Biochemist: The target is dTDP-4-dehydrorhamnose 3,5-epimerase from Alteromonadales: MSNPIAAEGLHLLQELEAAMRSRGLWSQTPPGAEALSSQAPFACDTLTFEQWLQFIFVPKLTALIEANEPLPGAMKILPMAQQSWRDTPDTQRVERVLARFDALYEEA

The starting nanobody, numbered sequentially, is: QVQLVESGGGLVQVGGSLRLSCVVSGSIFDFFTVGWYRQAPGKRREMVADIGFNFLKTYAGSVKGRFTISRDNAKKTSYLQMNNVKPEDTGVYYCRLGPRRDYWGQGTQVTVSS

Folding the sequences together gives this model.
Amino acid sequence: MSNPIAAEGLHLLQELEAAMRSRGLWSQTPPGAEALSSQAPFACDTLTFEQWLQFIFVPKLTALIEANEPLPGAMKILPMAQQSWRDTPDTQRVERVLARFDALYEEA
Amino acid sequence: QVQLVESGGGLVQVGGSLRLSCVVSGSIFDFFTVGWYRQAPGKRREMVADIGFNFLKTYAGSVKGRFTISRDNAKKTSYLQMNNVKPEDTGVYYCRLGPRRDYWGQGTQVTVSS
């Protein structure tokens, strides 16, 4: 039987991509390699929050799940989203998915 | 196999500084939260600091403003910079890859002398 936490994580990744695409937050052009190597929290010095989600969070979490590695600890993704998108309308669907990720990390 | 090796411990005078390192062998380092814990004689092991793969840092209140955690993913290494050390900082310091795997180092002794 598959790991139920990993299965929920994979499901949430699929929902996150769909929600971000529907809201127009999914980019077709990746950032440059230097931007992706930032060591600032959420790469906030080089990436938008939606770029961090798409180009760092999603690939890293996918790799963890595919390698049967544990999910990361609490990351406080929803508060960062709320701050980053405070002036961006209609992000509720994406934020609901991110809340589920934060809850999943706390339960696991 | 994942192995964690702490180094940099030793004797340090009150008010002094010491830098601990934790080197991890294995390809999974980038995706883990790295934590530093310490244990004084007769006490429970307690969290000191951690740093996630998103580089978000958390500190115990007793060390905030004095200690700094960092990580270098290219070197698979975490650092704990200890400044303005106090006698209560004495103990064995462990690094941990967590939160869901119990990969621990064997620890490095830090002794703060007056």

Structural biologist: All the structures and binding effects here are computed, not measured.

Biochemist: Take F31M, F53A, N54D and R101K. Binder F31 lies against target K60, A63 and L64, and F53 against target F57, K60, P72 and M75. Binder N54 touches target F42, W52 and M75, hydrogen-bonding to the F42 and M75 backbones, while R101 has no steady partner. Bad news for binding?

Structural biologist: Yes, predicted binding suffers, and no reliable pose emerges. Losing two rings and adding a charge beside hydrophobic residues could each hurt. We keep the starting design.

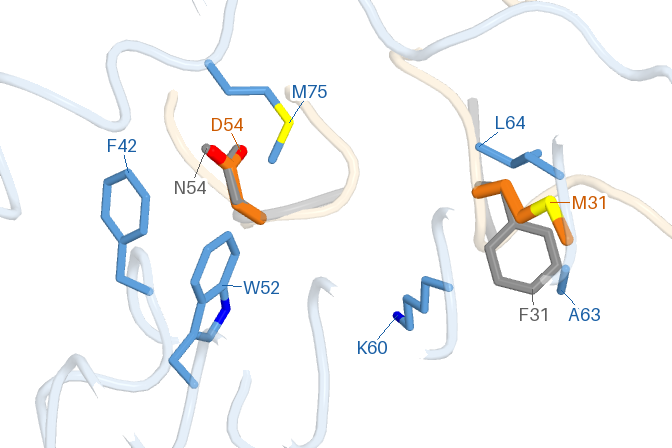
F31M and N54D laid onto the earlier pose near target F42, W52, K60 and L64, with old side chains gray, new ones orange and target residues blue. Dashes in these pictures mark polar contacts in a single prediction; the text goes by what most predictions agree on, which may be fewer bonds.

Biochemist: F31L and F55G replace that CDR1 ring and a CDR2 ring resting on target Q39. Does this mutant bind less or more avidly?

Structural biologist: Less avidly, by prediction, with its placement uncertain. Glycine may sacrifice packing and loosen CDR2.

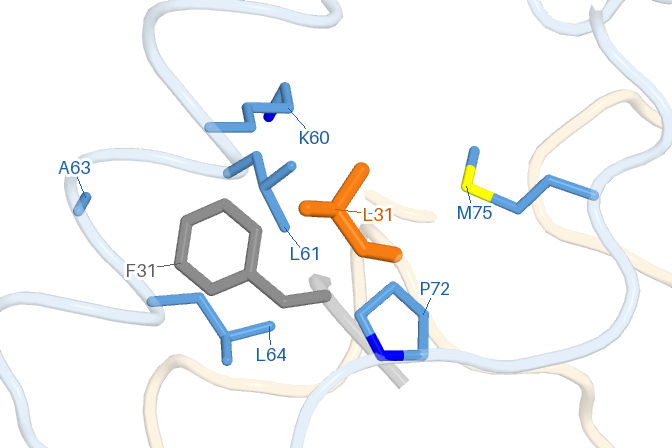
F31L near target K60, L61, L64 and P72.

Biochemist: What about T33V, N54S, L56R and R101P? Besides the N54 contacts, binder T33 grazes target G73 and L56 lies against target K76. Is the hold firmer?

Structural biologist: No, the modelled hold is less firm, and the pose is unresolved. Arginine might repel target K76, or proline distort CDR3.

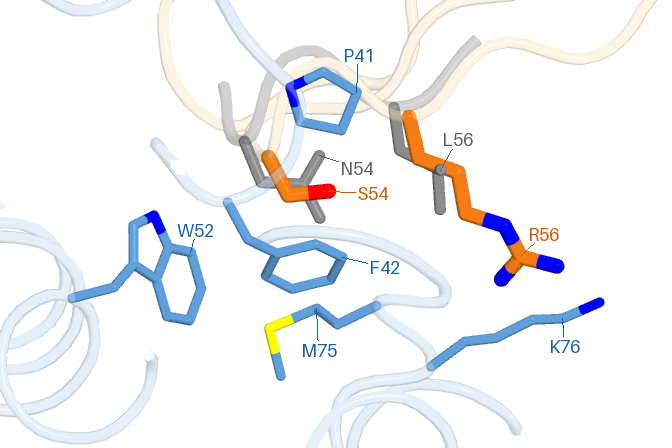
N54S and L56R near target F42, W52, M75 and K76.

Biochemist: F31L now comes with F32K and R100W. Binder F32 and R100 both touch target P70. Does binding suffer?

Structural biologist: Yes, it is predicted to fall. Without a dependable pose, I can't separate the three effects.

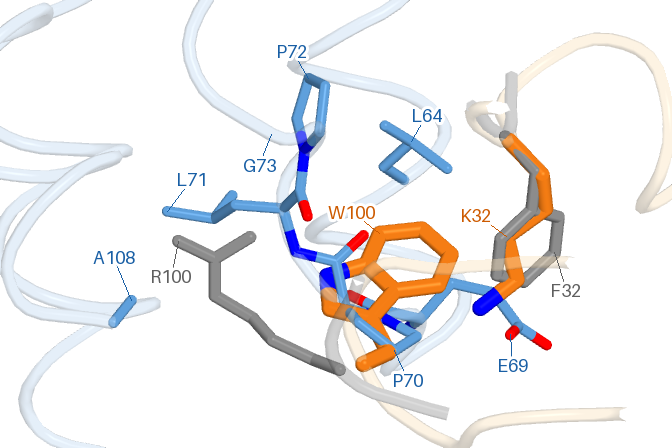
R100W and F32K laid onto the earlier pose near target E69, P70 and L71.

Biochemist: T33L, N54M and F55L alter the binder's contacts with target G73, F42 and Q39, respectively. Weaker or stronger?

Structural biologist: Weaker in the prediction, with no settled placement. Hydrophobic side chains alone apparently don't suffice, and methionine can't reproduce asparagine's side-chain hydrogen bond.

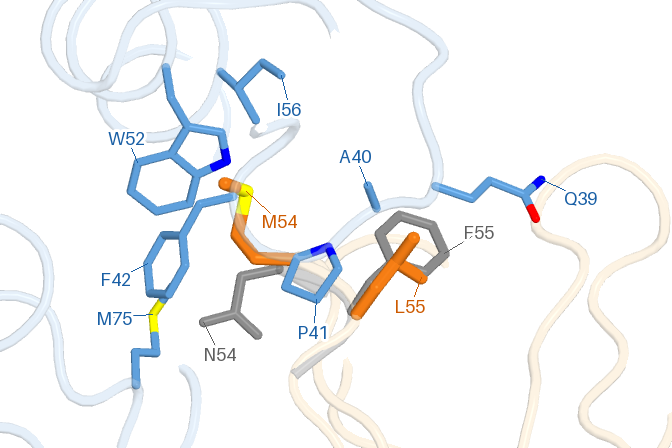
N54M and F55L laid onto the earlier pose near target Q39, F42, W52 and M75.

Biochemist: D30S removes a charge that brushes target K60, and F55Y adds a hydroxyl to the ring on target Q39. Is the target held more firmly?

Structural biologist: No, less firmly, as modelled, and the pose is unclear. Lost attraction to the lysine could matter, as could the hydroxyl.

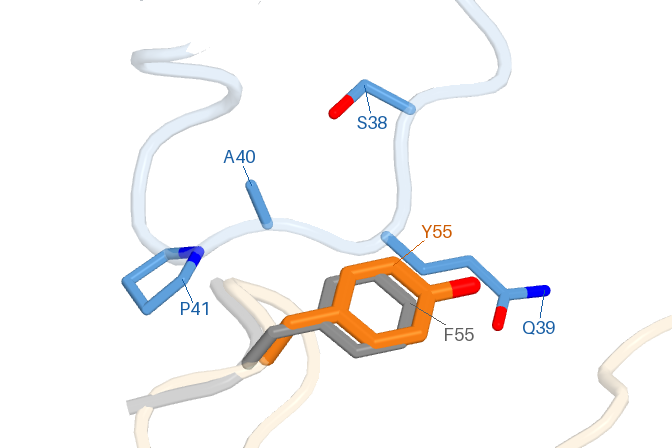
F55Y near target S38, Q39, A40 and P41.

Biochemist: Consider I28S, N54S, T58K and P99A. Binder I28 grazes target E69, N54 sits on target F42, T58 has no steady contact, and P99 skims target L71, P72 and G73. Bad news?

Structural biologist: No, good news: predicted binding rises, and this becomes the working design. Binder S28 hydrogen-bonds to target E69 through backbone and side chain, plausibly suiting a carboxylate better than isoleucine does. Binder S54 keeps the backbone bond to target F42 but loses W52 and M75, while K58 and A99 add no contacts. Binder F31 shifts from target A63 toward F57, L61 and P72. No single mutation can claim the gain.

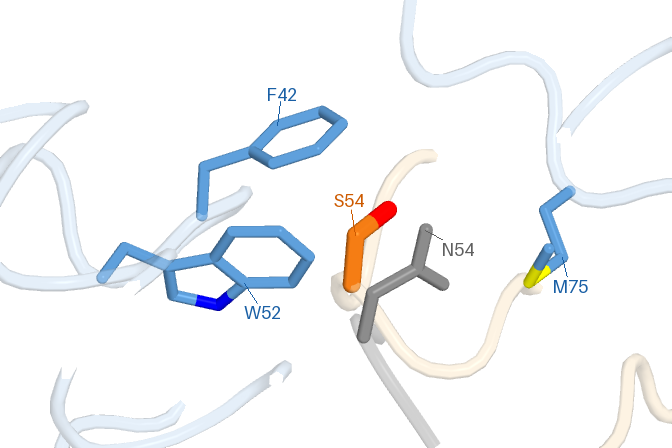
N54S near target F42, W52 and M75.

Biochemist: On that background, take F31L, F32K and T33A. Binder F31 now contacts target F57, K60, L61, L64, P72 and M75, F32 covers target L64, P70 and P72, and T33 brushes target A74. Less or more avid?

Structural biologist: More avid, by prediction, so all three carry forward. Binder L31 retains every partner but M75. Binder K32 stays on target P70 and forms a salt bridge with E69, while A33 has no steady contact. Leucine seems sufficient for the hydrophobic patch, and lysine complements the glutamate. Both appeared together in a weaker mutant, so context evidently matters.

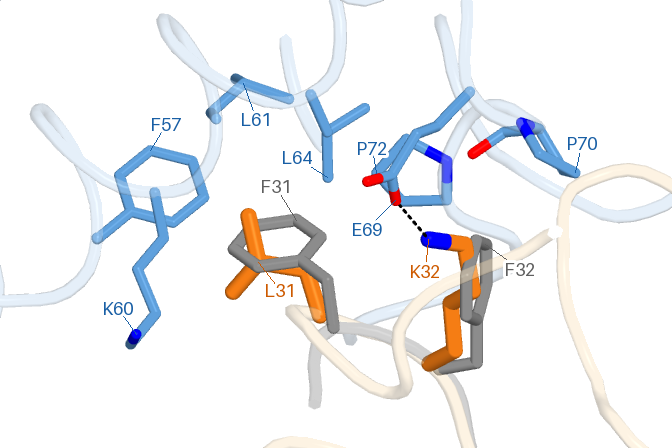
F31L and F32K near target F57, L61, L64, E69 and P70.

Biochemist: S28T changes the serine bonded to target E69, and F53G removes a ring now against target F42, W52 and M75. A firmer hold?

Structural biologist: No, the computed hold is far weaker, with no trustworthy pose. Threonine keeps a hydroxyl, so I suspect the vacated hydrophobic patch more.

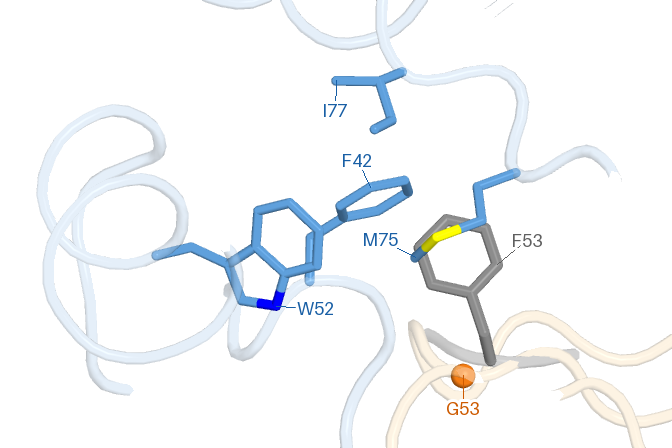
F53G near target F42, W52, M75 and I77.

Biochemist: F55S and Y103W replace binder rings on target Q39 and P70, respectively. Is that trouble?

Structural biologist: Yes, predicted binding drops sharply. Binder S55 hydrogen-bonds to the target Q39 backbone, and W103 still touches target P70. One polar bond may not repay the lost ring, though tryptophan's bulk could also cost something.

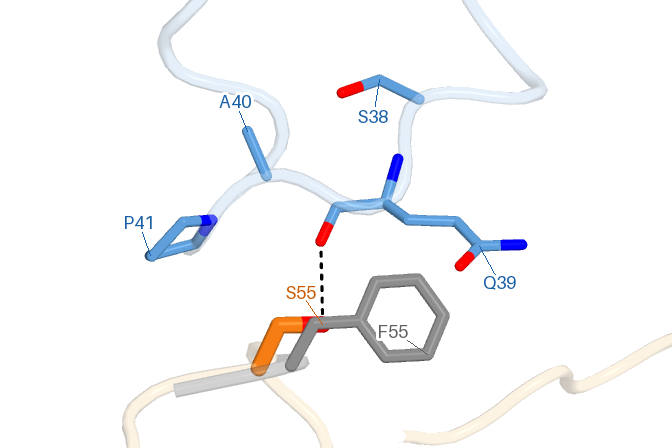
F55S near target S38, Q39, A40 and P41.

Biochemist: Now G26L, K32M and R100W. Binder G26 grazes target P70, and K32 pairs with target E69. Binder R100 now lies against target I5 and L71, hydrogen-bonding to the L71, P72 and L104 backbones. Weaker or stronger than the working design?

Structural biologist: Much weaker, as modelled. Binder L26 meets target P70, M32 meets target L71 and P72, and W100 adds target E107. But the salt bridge disappears, and position 100 keeps only its hydrogen bond to L71. The new packing probably can't replace those polar contacts.

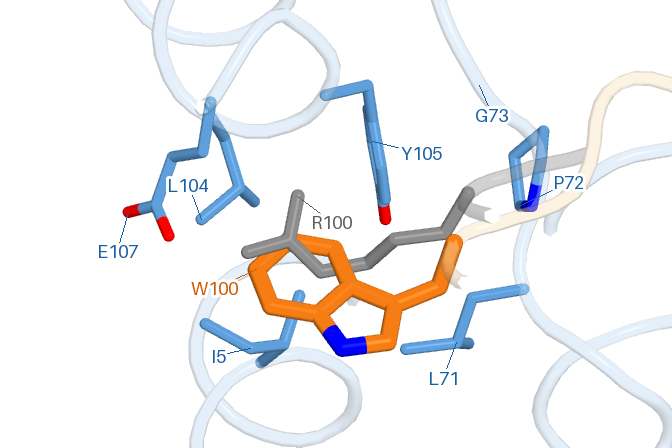
R100W near target I5, L71, P72, L104 and E107.

Biochemist: S54N restores asparagine beside target F42, and R100Y replaces that same CDR3 arginine. Is the grip firmer?

Structural biologist: Yes, the predicted grip is firmer, and both join the working design. Binder N54 makes the same contacts as serine. Binder Y100 rests on target P70 and L71, keeping only the backbone bond to L71. A ring against proline may help, but the contacts don't fully explain the gain.

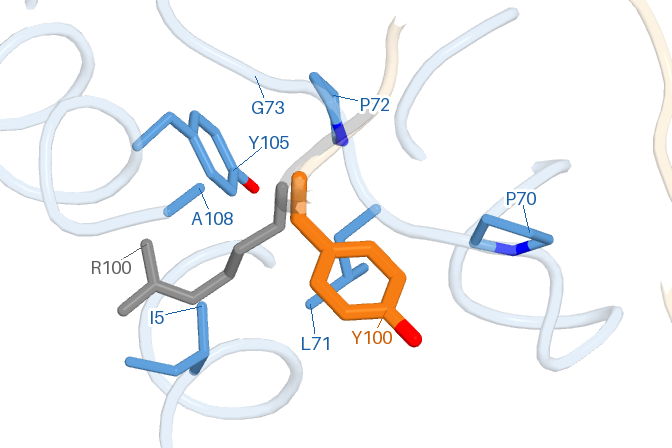
R100Y near target I5, P70, L71 and P72.

Biochemist: Take F53I, F55G and Y100R. The binder's three rings touch, in order, target F42, W52 and M75; S38 and Q39; and P70 and L71. Bad for binding?

Structural biologist: Yes, it is expected to suffer badly, and no clear pose remains. Earlier working designs tolerated R100, which points toward the CDR2 losses.

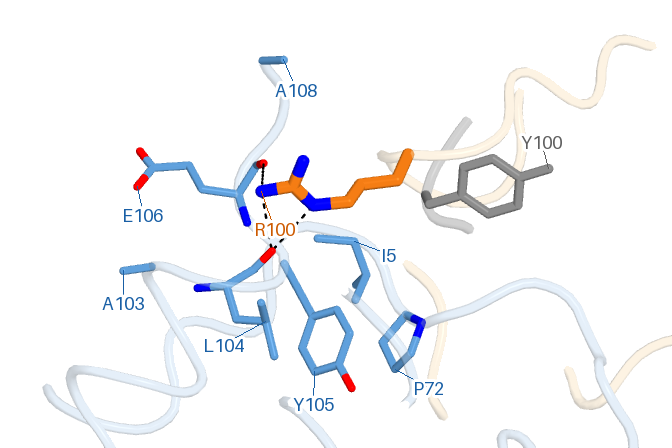
Y100R near target I5, P72, L104 and Y105.

Biochemist: G26V, S27H and Y100T all alter binder residues touching target P70, with G26 only just reaching it. Less or more avid?

Structural biologist: Far less avid in the prediction, with placement unresolved. Bulkier CDR1 residues may crowd the proline, while threonine offers it less surface.

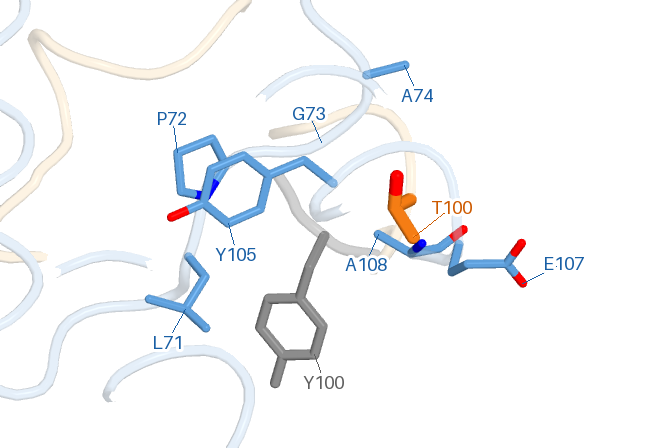
Y100T laid onto the earlier pose near target L71, P72 and G73.

Biochemist: L31V shortens the leucine among target F57, K60, L61, L64 and P72, and Y100E replaces the ring on target P70 and L71. Does it hold more tightly?

Structural biologist: No, modelled binding is much looser and the pose uncertain. Valine may not reach far enough, and glutamate brings negative charge toward an already acidic neighborhood.

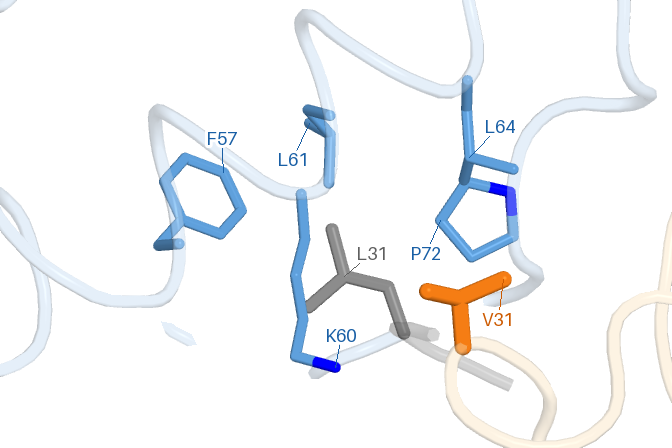
L31V near target F57, K60, L61, L64 and P72.

Biochemist: S28F removes the hydroxyl bonded to target E69, and F53M puts a flexible chain in place of the ring on target F42, W52 and M75. Does binding suffer?

Structural biologist: Yes, heavily, by prediction, leaving no convincing pose. Phenylalanine can't supply that side-chain hydrogen bond, and methionine may fit the aromatic patch less well.

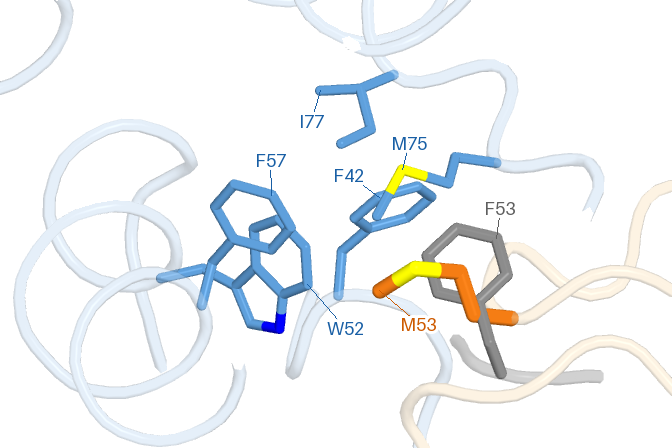
F53M near target F42, W52, F57 and M75.

Biochemist: Which design comes out best?

Structural biologist: The one carrying I28S, F31L, F32K, T33A, T58K, P99A and R100Y, with N54 restored. It is predicted to bind far better than the start, though confidence in its interface is only moderate.

Its sequence is: QVQLVESGGGLVQVGGSLRLSCVVSGSSFDLKAVGWYRQAPGKRREMVADIGFNFLKKYAGSVKGRFTISRDNAKKTSYLQMNNVKPEDTGVYYCRLGAYRDYWGQGTQVTVSS

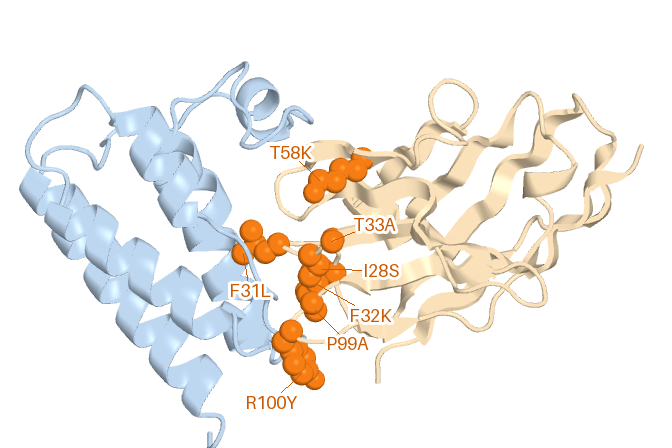
The final complex, with the target pale blue, the binder pale orange and side chains differing from the start as orange spheres.

Biochemist: What does this target want from a binder?

Structural biologist: The predictions favor hydrophobic anchors flanked by matched polar groups. Binder L31 covers the helical patch around target F57, L61 and L64, and F53 meets target F42, W52 and M75. Target E69 suits a small hydrogen-bond donor at binder position 28 and a positive charge at 32, while target K60 pairs with binder D30. Asparagine or serine at 54 keeps the backbone bond to target F42. Rings suit the edges, with binder F55 on target Q39, and Y100 and Y103 on target P70.

The predictions disfavor replacing binder F53 or F55, shrinking 31 to valine, giving up the E69 bonds, or putting tryptophan, threonine or glutamate at 100. Every mutation came with others, so each of these preferences remains an inference.